# Reading the interface of a peptide deformylase minibinder

A histidine from the metal-binding motif of bacterial peptide deformylase lines the pocket at the heart of this target site. The binder, a 71-residue miniprotein, starts with its C-terminal tail in that pocket.

Target: MAIRNIRVDGDEILRKKSKKIEKIDRRLLILIDDMAETMYASDGVGLAACQVGILKRLFIIDIYDGNGLRVFINAEILETRGTQFGEEGCLSVPGVNEDVERPNYVKVKALNEKGHEFIFEGEELLARAICHENDHLNGVLFTDYL

Starting binder: MIDIDIDVDLDDFEDRKEFRRYAKERSEEIVEELKDDDEDYHIIRFYFRDDDGDERYYLFNYHRGRQLTGF

Co-folded model of the target and the binder:
């Protein structure tokens, strides 16, 4: 387990499209553990692999609500509903917190670490976090909406 | 977990920036008032009506007194 360098705005990697994960192997599981340690060390609620320099379609979320770390491999947003307003920051855009409109509800399909497909429905902060991290996989920063 | 819902009239504010500042400061005051409770997690929603008359809300999540914004 190791802390990884969080890439910050200005780094071109944050603008690249992350690639689908074809195999869940030991290296990917180590990356997930490193990403979690990196996220928690920065008091983050989400982190995408591209933010630590790995262009793979993977992000993690923990909103500290007691449900622990959530891992999303090859996430696909199936549905969104409603809107919410709220302040957003990003570990890759330090010192910036701005109001962003997001869906209030998100339905997402993904694989877990064991390679099993699951459907997750997130609301409120979870919906915001999923949209934010999924945008990273497509080279989109939250500041693009400001 | 404590949920706090607050109704707001946007007409009380000059613009969205003033409302945002008020909501943030008010949410911080509320969490500070409640910090001695045994609850670590606070959700504060400011409900308002947009220009179309639809109810919307502005959301703040706090864990151990810190706002969760680091996505």
């Amino acid at each position: 387990m190791a802390i990884r360098n969080i890439r910050v705005d200005g780094d071109e990697i944050l603008r690249k499209k992350s690639k689908k994960i074809e195999k869940i192997d030991r290296r990917l599981l180590i990356l997930i553990d490193d990403m979690a340690e990196t996220m928690y060390a920065s008091d983050g609620v989400g982190l995408a692999a591209c933010q630590v320099g790995i262009l793979k379609r993977l992000f993690i979320i923990d909103i500290y609500d007691g449900n622990g770390l959530r891992v999303f491999i090859n996430a696909e947003i199936l549905e969104t509903r409603g809107t919410q307003f709220g302040e957003e920051g990003c570990l890759s855009v330090p010192g910036v917190n701005e109001d962003v409109e997001r869906p209030n509800y998100v339905k997402v399909k993904a694989l877990n670490e064991k390679g099993h497909e699951f459907i997750f429905e997130g609301e409120e902060l979870l919906a915001r976090a999923i949209c934010h991290e999924n945008d990273h996989l497509n080279g989109v920063l939250f500041t693009d909406y400001l | 977990m404590i949920d706090i819902d607050i109704d707001v009239d946007l007409d009380d504010f000059e613009d969205r920036k003033e409302f945002r500042r008020y909501a943030k400061e008010r949410s911080e005051e509320i969490v500070e008032e409640l910090k001695d409770d045994d609850e670590d997690y606070h959700i504060i929603r400011f409900y308002f009506r947009d220009d179309d008359g639809d109810e919307r809300y502005y959301l703040f999540n706090y864990h151990r007194g810190r706002q969760l914004t680091g996505f």

The histidine is the target's H132, and the binder's F71 rests against it. Nearby, the binder's third strand pairs with the target's backbone at F85.

All structures and binding changes here come from computation, with nothing measured. Each variant modifies the incumbent, the best design so far, and is compared with it.

## 1. R66->Q and F71->Y

The binder's R66 forms a salt bridge with target D43, while F71 sits among target V45, E88, L125, R128, A129 and H132. The pair is predicted to be deleterious. Y71 keeps those contacts, but Q66 finds no stable partner. The lost bridge or a buried hydroxyl could be responsible.

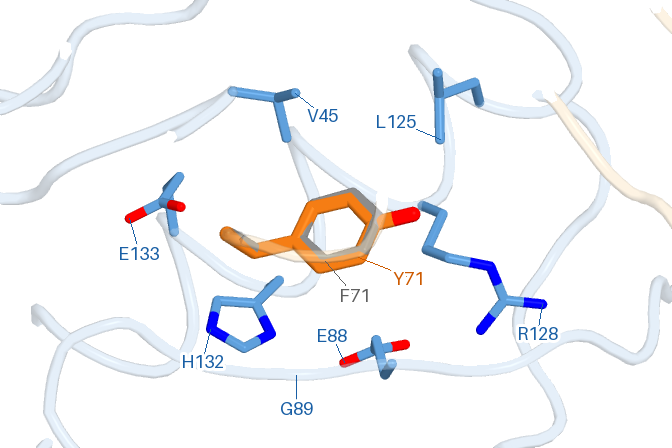
F71->Y near target V45, L125 and H132, with the old side chain gray, the new one orange and target residues blue. The close-ups each come from a single predicted structure, whose polar contacts are dashed; a bond that most other predictions lack is treated as absent in the text.

## 2. R56->N and N61->S

On the binder's third strand, R56 rests against target F85 and N61 against target L125. This variant comes out far behind in the prediction. N56 loses contact, S61 only grazes L125, and binder Y41 leaves target I63, Y64 and D65. Shortening both side chains may let the sheet shift.

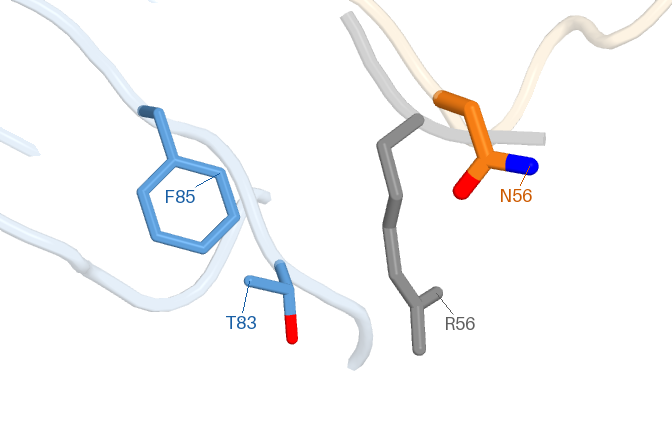
R56->N beside target T83 and F85.

## 3. F48->I and R66->F

Binder F48 leans on target F85 from the second strand, and R66 pairs with target D43. Replacing both is predicted to impair binding severely. No reliable pose emerges, so contacts cannot tell us why.

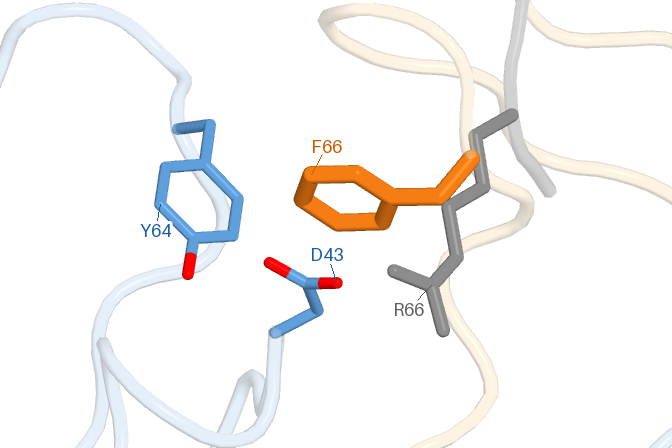
R66->F near target D43 and Y64.

## 4. R56->Y and F71->Y

Tyrosines replace the binder's R56, against target F85, and F71, in the pocket. The combination is predicted to be harmful. Y56 touches target T83 and F85, Y71 keeps the pocket contacts, and binder Y57 loses its hydrogen bond to target N104. Sharing F71->Y with variant 1 casts suspicion on the hydroxyl, though neither variant isolates it.

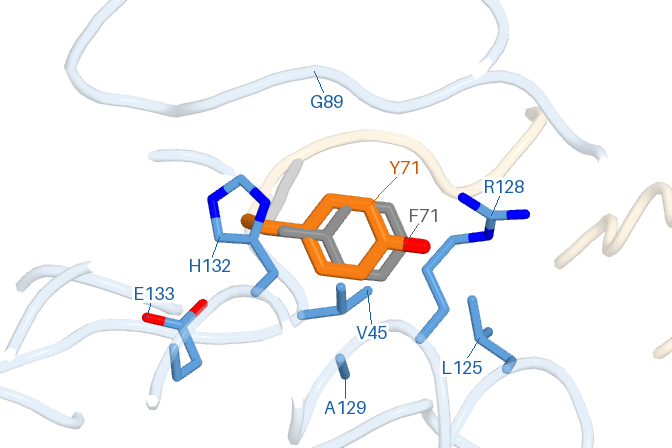
F71->Y among target V45, L125, H132 and E133.

## 5. R56->V and L68->V

Binder R56 contacts target F85, and the tail's L68 nestles between target V45, Y64 and L125. The double valine falls far behind in the prediction. V56 still touches F85, but V68 misses Y64, and binder Y41 loses its hold on target I63, Y64 and D65. Valine may be too short to span this hydrophobic patch.

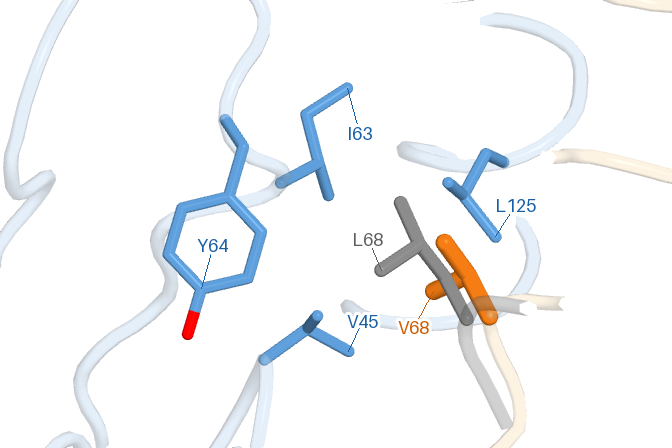
L68->V with target V45, I63, Y64 and L125.

## 6. R20->F and H63->F

The binder's helix places R20 against target D99, and its third strand places H63 against target Y64. Together these substitutions are predicted to be beneficial, and both carry forward. F20 contacts target E87 as well as D99, while F63 stays on Y64. Better nonpolar packing is plausible, with the credit undivided.

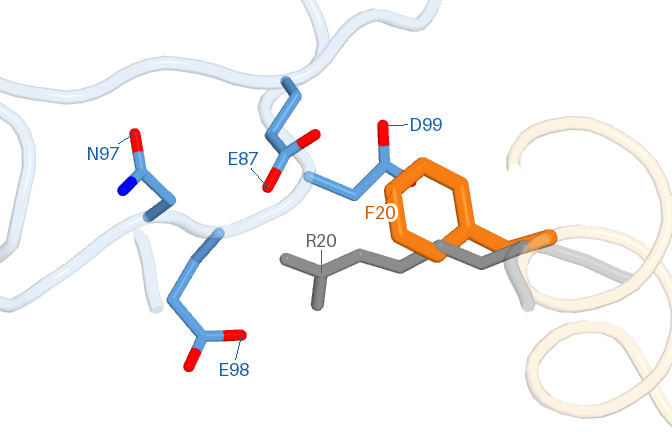
R20->F near target E87, N97 and D99.

## 7. R56->V and Y58->K

In the new incumbent, R56 touches target F85, hydrogen-bonds to T83 and forms a salt bridge with E101. Binder Y58 contacts target F85 and hydrogen-bonds to D99. The change is predicted to be neutral, so the incumbent stays. V56 rests on T83 and F85, and K58 forms a salt bridge with D99, perhaps offsetting the one lost.

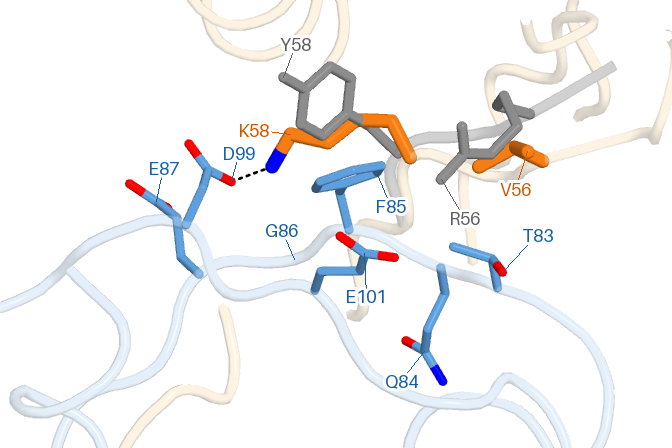
Y58->K and R56->V around target T83, F85, D99 and E101.

## 8. R45->N, L59->N, N61->I and F71->H

Binder R45 forms a salt bridge with target E124, and L59 touches E124 while pairing with the F85 backbone. Binder N61 meets target L125, and F71 fills the pocket. The set is predicted to be strongly deleterious, with no trustworthy pose. Losing a charge pair and two hydrophobic side chains may simply be too much.

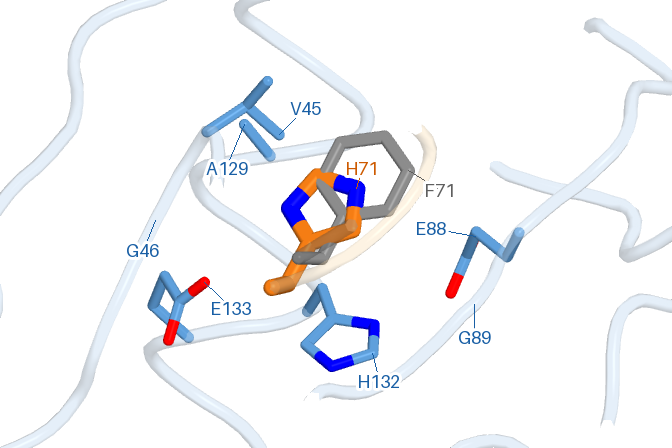
F71->H near target V45, E88 and H132.

## 9. F63->S and F71->L

Binder F63 lies against target Y64, and F71 occupies the pocket. Shrinking both is predicted to be harmless, though the incumbent stands. S63 only brushes Y64, while L71 keeps the pocket contacts except target L125. Apparently the pocket can accept a nonaromatic hydrophobe.

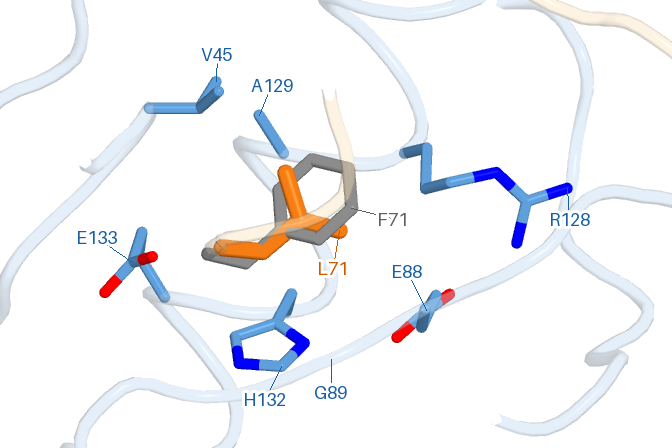
F71->L among target V45, R128, A129 and H132.

## 10. R66->M and G70->N

Binder R66 now touches target D43 and hydrogen-bonds to its backbone, while G70 pairs with the backbone of target V45. The prediction comes out about level, and neither is kept. M66 has no stable partner, but N70 retains the backbone bond and reaches target L91. Position 70 seems to have room for a side chain.

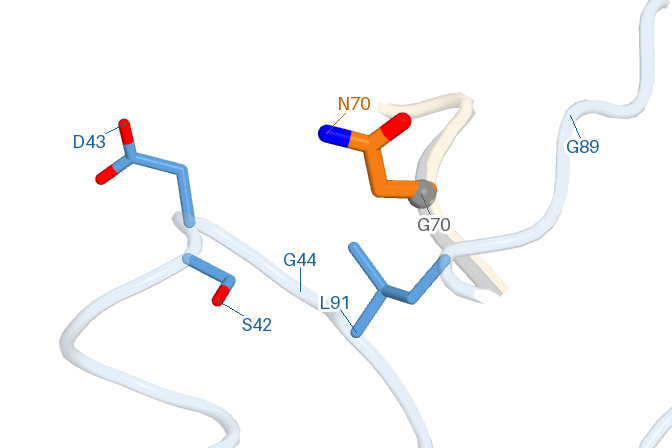
G70->N near target G44, G89 and L91.

## 11. K24->E, R45->E, L68->E and F71->Y

Binder K24 and R45 form salt bridges with target E87 and E124, respectively. L68 covers the hydrophobic patch and F71 holds the pocket. This variant is predicted to be very harmful and yields no dependable pose. The glutamates likely turn attraction into repulsion and put charge on a greasy surface.

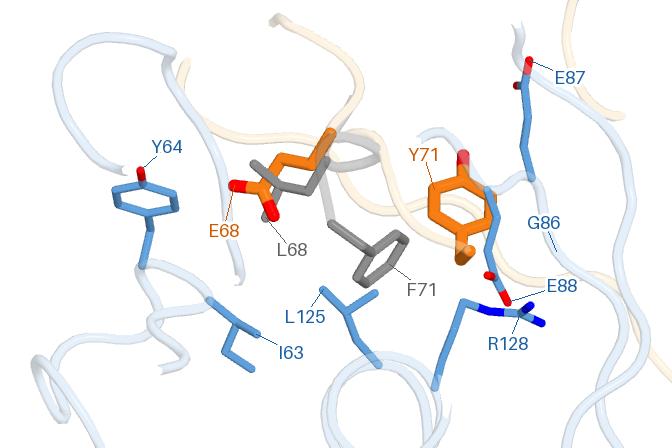
F71->Y and L68->E laid onto the incumbent's pose, near target Y64, E88 and L125.

## 12. Y22->W, Y58->K, T69->S and G70->I

Binder Y22 has no stable target contact, and Y58 meets target F85 and D99. T69 touches target E87 and hydrogen-bonds to N97 and the G89 backbone, while G70 pairs with target V45. The set is predicted to improve binding, and all four join the incumbent.

W22 stays off the interface, K58 forms a salt bridge with D99, and S69 gives up N97. I70 keeps its backbone bond and adds packing against target G44, G89 and L91. That extra burial is an appealing explanation, but it is not tested alone.

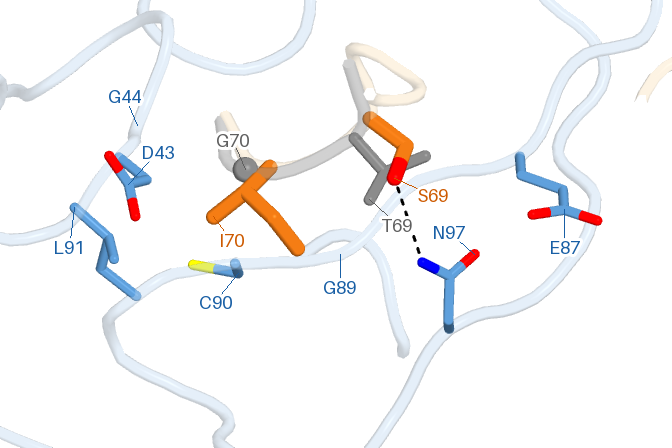
G70->I and T69->S near target G44, G89, L91 and N97.

## 13. Y41->W and F71->I

Binder Y41 hydrogen-bonds to the backbone of target I63 and touches Y64 and D65, while F71 sits in the pocket. The pair is predicted to impair binding. W41 keeps only D65. I71 moves out to target G44 and L91, and binder I70 takes over the backbone bond to G89, suggesting that the tail slips by a residue.

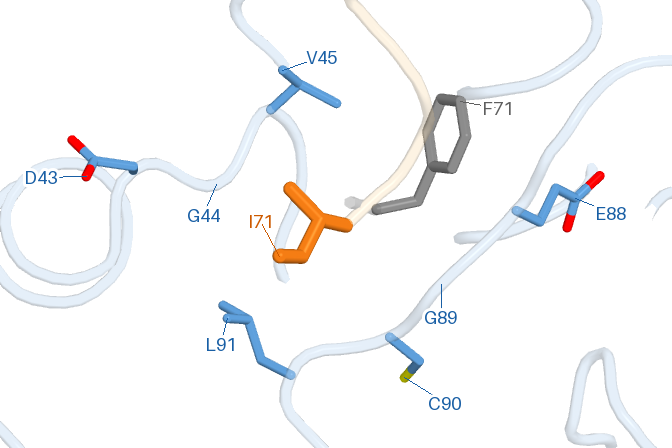
F71->I near target G44, V45 and L91.

## 14. Q67->K and L68->V

Binder Q67 hydrogen-bonds to target E87, and L68 spans target V45, Y64 and L125. The prediction puts this variant far behind. K67 gains a salt bridge with E87, but V68 touches only target I63 and L125, and binder S69 loses its backbone bond to G89. With variant 5, this points toward L68->V, especially as R56->V is tolerated in variant 7.

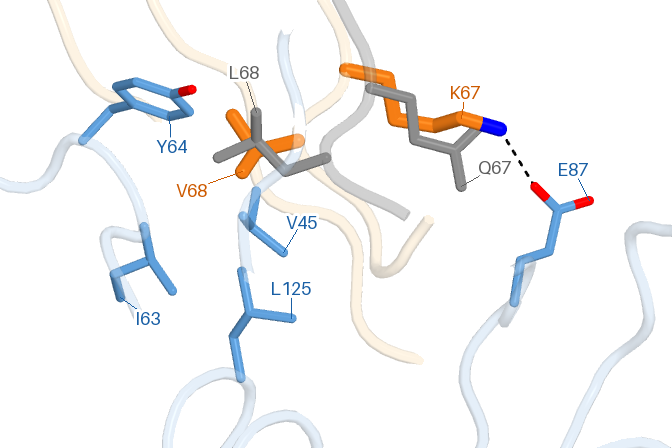
L68->V and Q67->K with target V45, Y64, E87 and L125.

## 15. F60->L and Q67->L

Binder F60 only grazes target E87, to which Q67 hydrogen-bonds. The two leucines are predicted to be helpful and carry forward. L60 has no stable target contact, L67 just brushes E87, and binder L59 regains contact with target L125. These modest shifts do not clearly explain the gain.

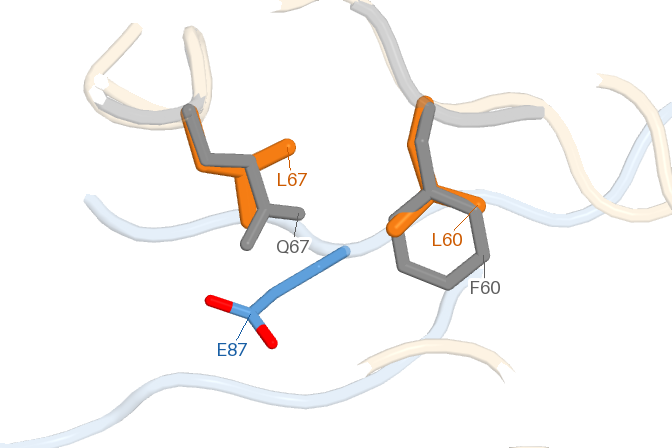
Q67->L and F60->L beside target E87.

## 16. Y41->E and F71->W

Binder Y41 again starts against target I63, Y64 and D65, with F71 in the pocket. This variant comes out behind in the prediction. E41 hardly reaches Y64 or D65, and W71 lies outside the pocket on target G44 and L91. Binder I70 shifts toward target R128 and A129, as though tryptophan is too bulky to enter.

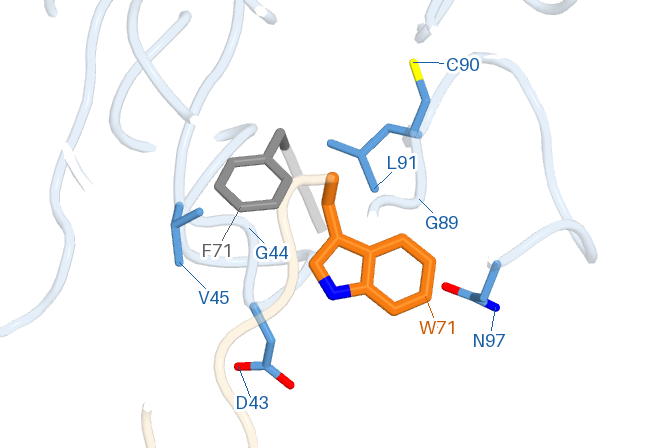
F71->W near target G44, V45 and L91.

## 17. Y57->W and K58->E

Binder Y57 touches target Q84, pairs with the F85 backbone and hydrogen-bonds to N104 and E124. K58 contacts target F85 and forms a salt bridge with D99. The change is predicted to be deleterious. W57 keeps only the backbone pairing. E58 gains a hydrogen bond to the target's G86 backbone but sits close to the like-charged D99, so repulsion probably adds to the cost.

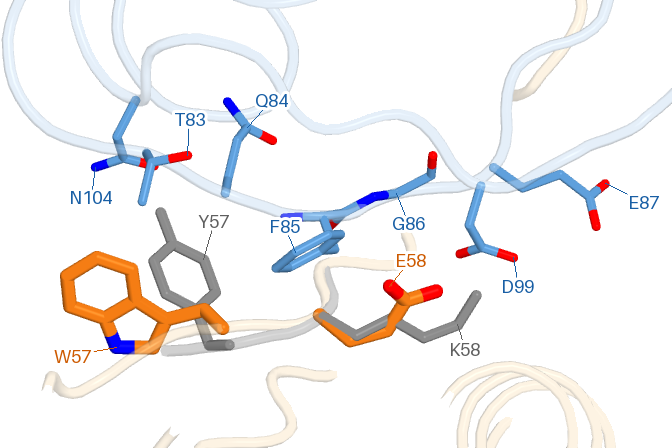
Y57->W and K58->E around target Q84, F85, D99 and N104.

## What this target wants

The best design is variant 15, which carries R20->F, Y22->W, Y58->K, F60->L, H63->F, Q67->L, T69->S and G70->I. It comes out far ahead of the start in the prediction, with a confidently modelled interface.

Final binder: MIDIDIDVDLDDFEDRKEFFRWAKERSEEIVEELKDDDEDYHIIRFYFRDDDGDERYKLLNYFRGRLLSIF

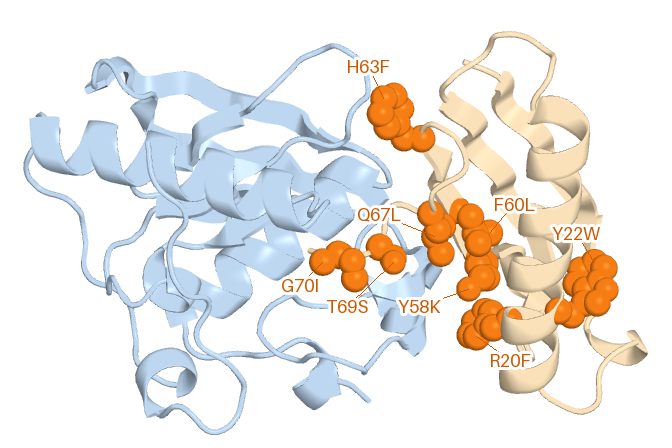
The final complex, with the target pale blue, the binder pale orange and changed side chains as orange spheres.

Because substitutions come in groups, single-position preferences are inferences. In the binder's tail, the predictions favor leucine at 68 across target V45, Y64 and L125, isoleucine at 70 against L91, and phenylalanine at 71 beside H132, where leucine also appears tolerable. Backbone bonds to target V45 and G89 hold this tail in place.

Along the sheet, they favor keeping binder Y57 and L59 paired with target F85, and Y41 bonded to the target's I63 backbone. The best design also has phenylalanines at 20 and 48 against target F85, and at 63 against Y64. Positive side chains at binder 24, 45 and 58 suit target E87, E124 and D99, respectively, although tyrosine also serves at 58.

The predictions argue against acids facing those carboxylates, valine or glutamate at 68, and losing the tyrosines at 41 or 57. At 71, every variant with tyrosine, histidine, isoleucine or tryptophan is predicted to bind less well.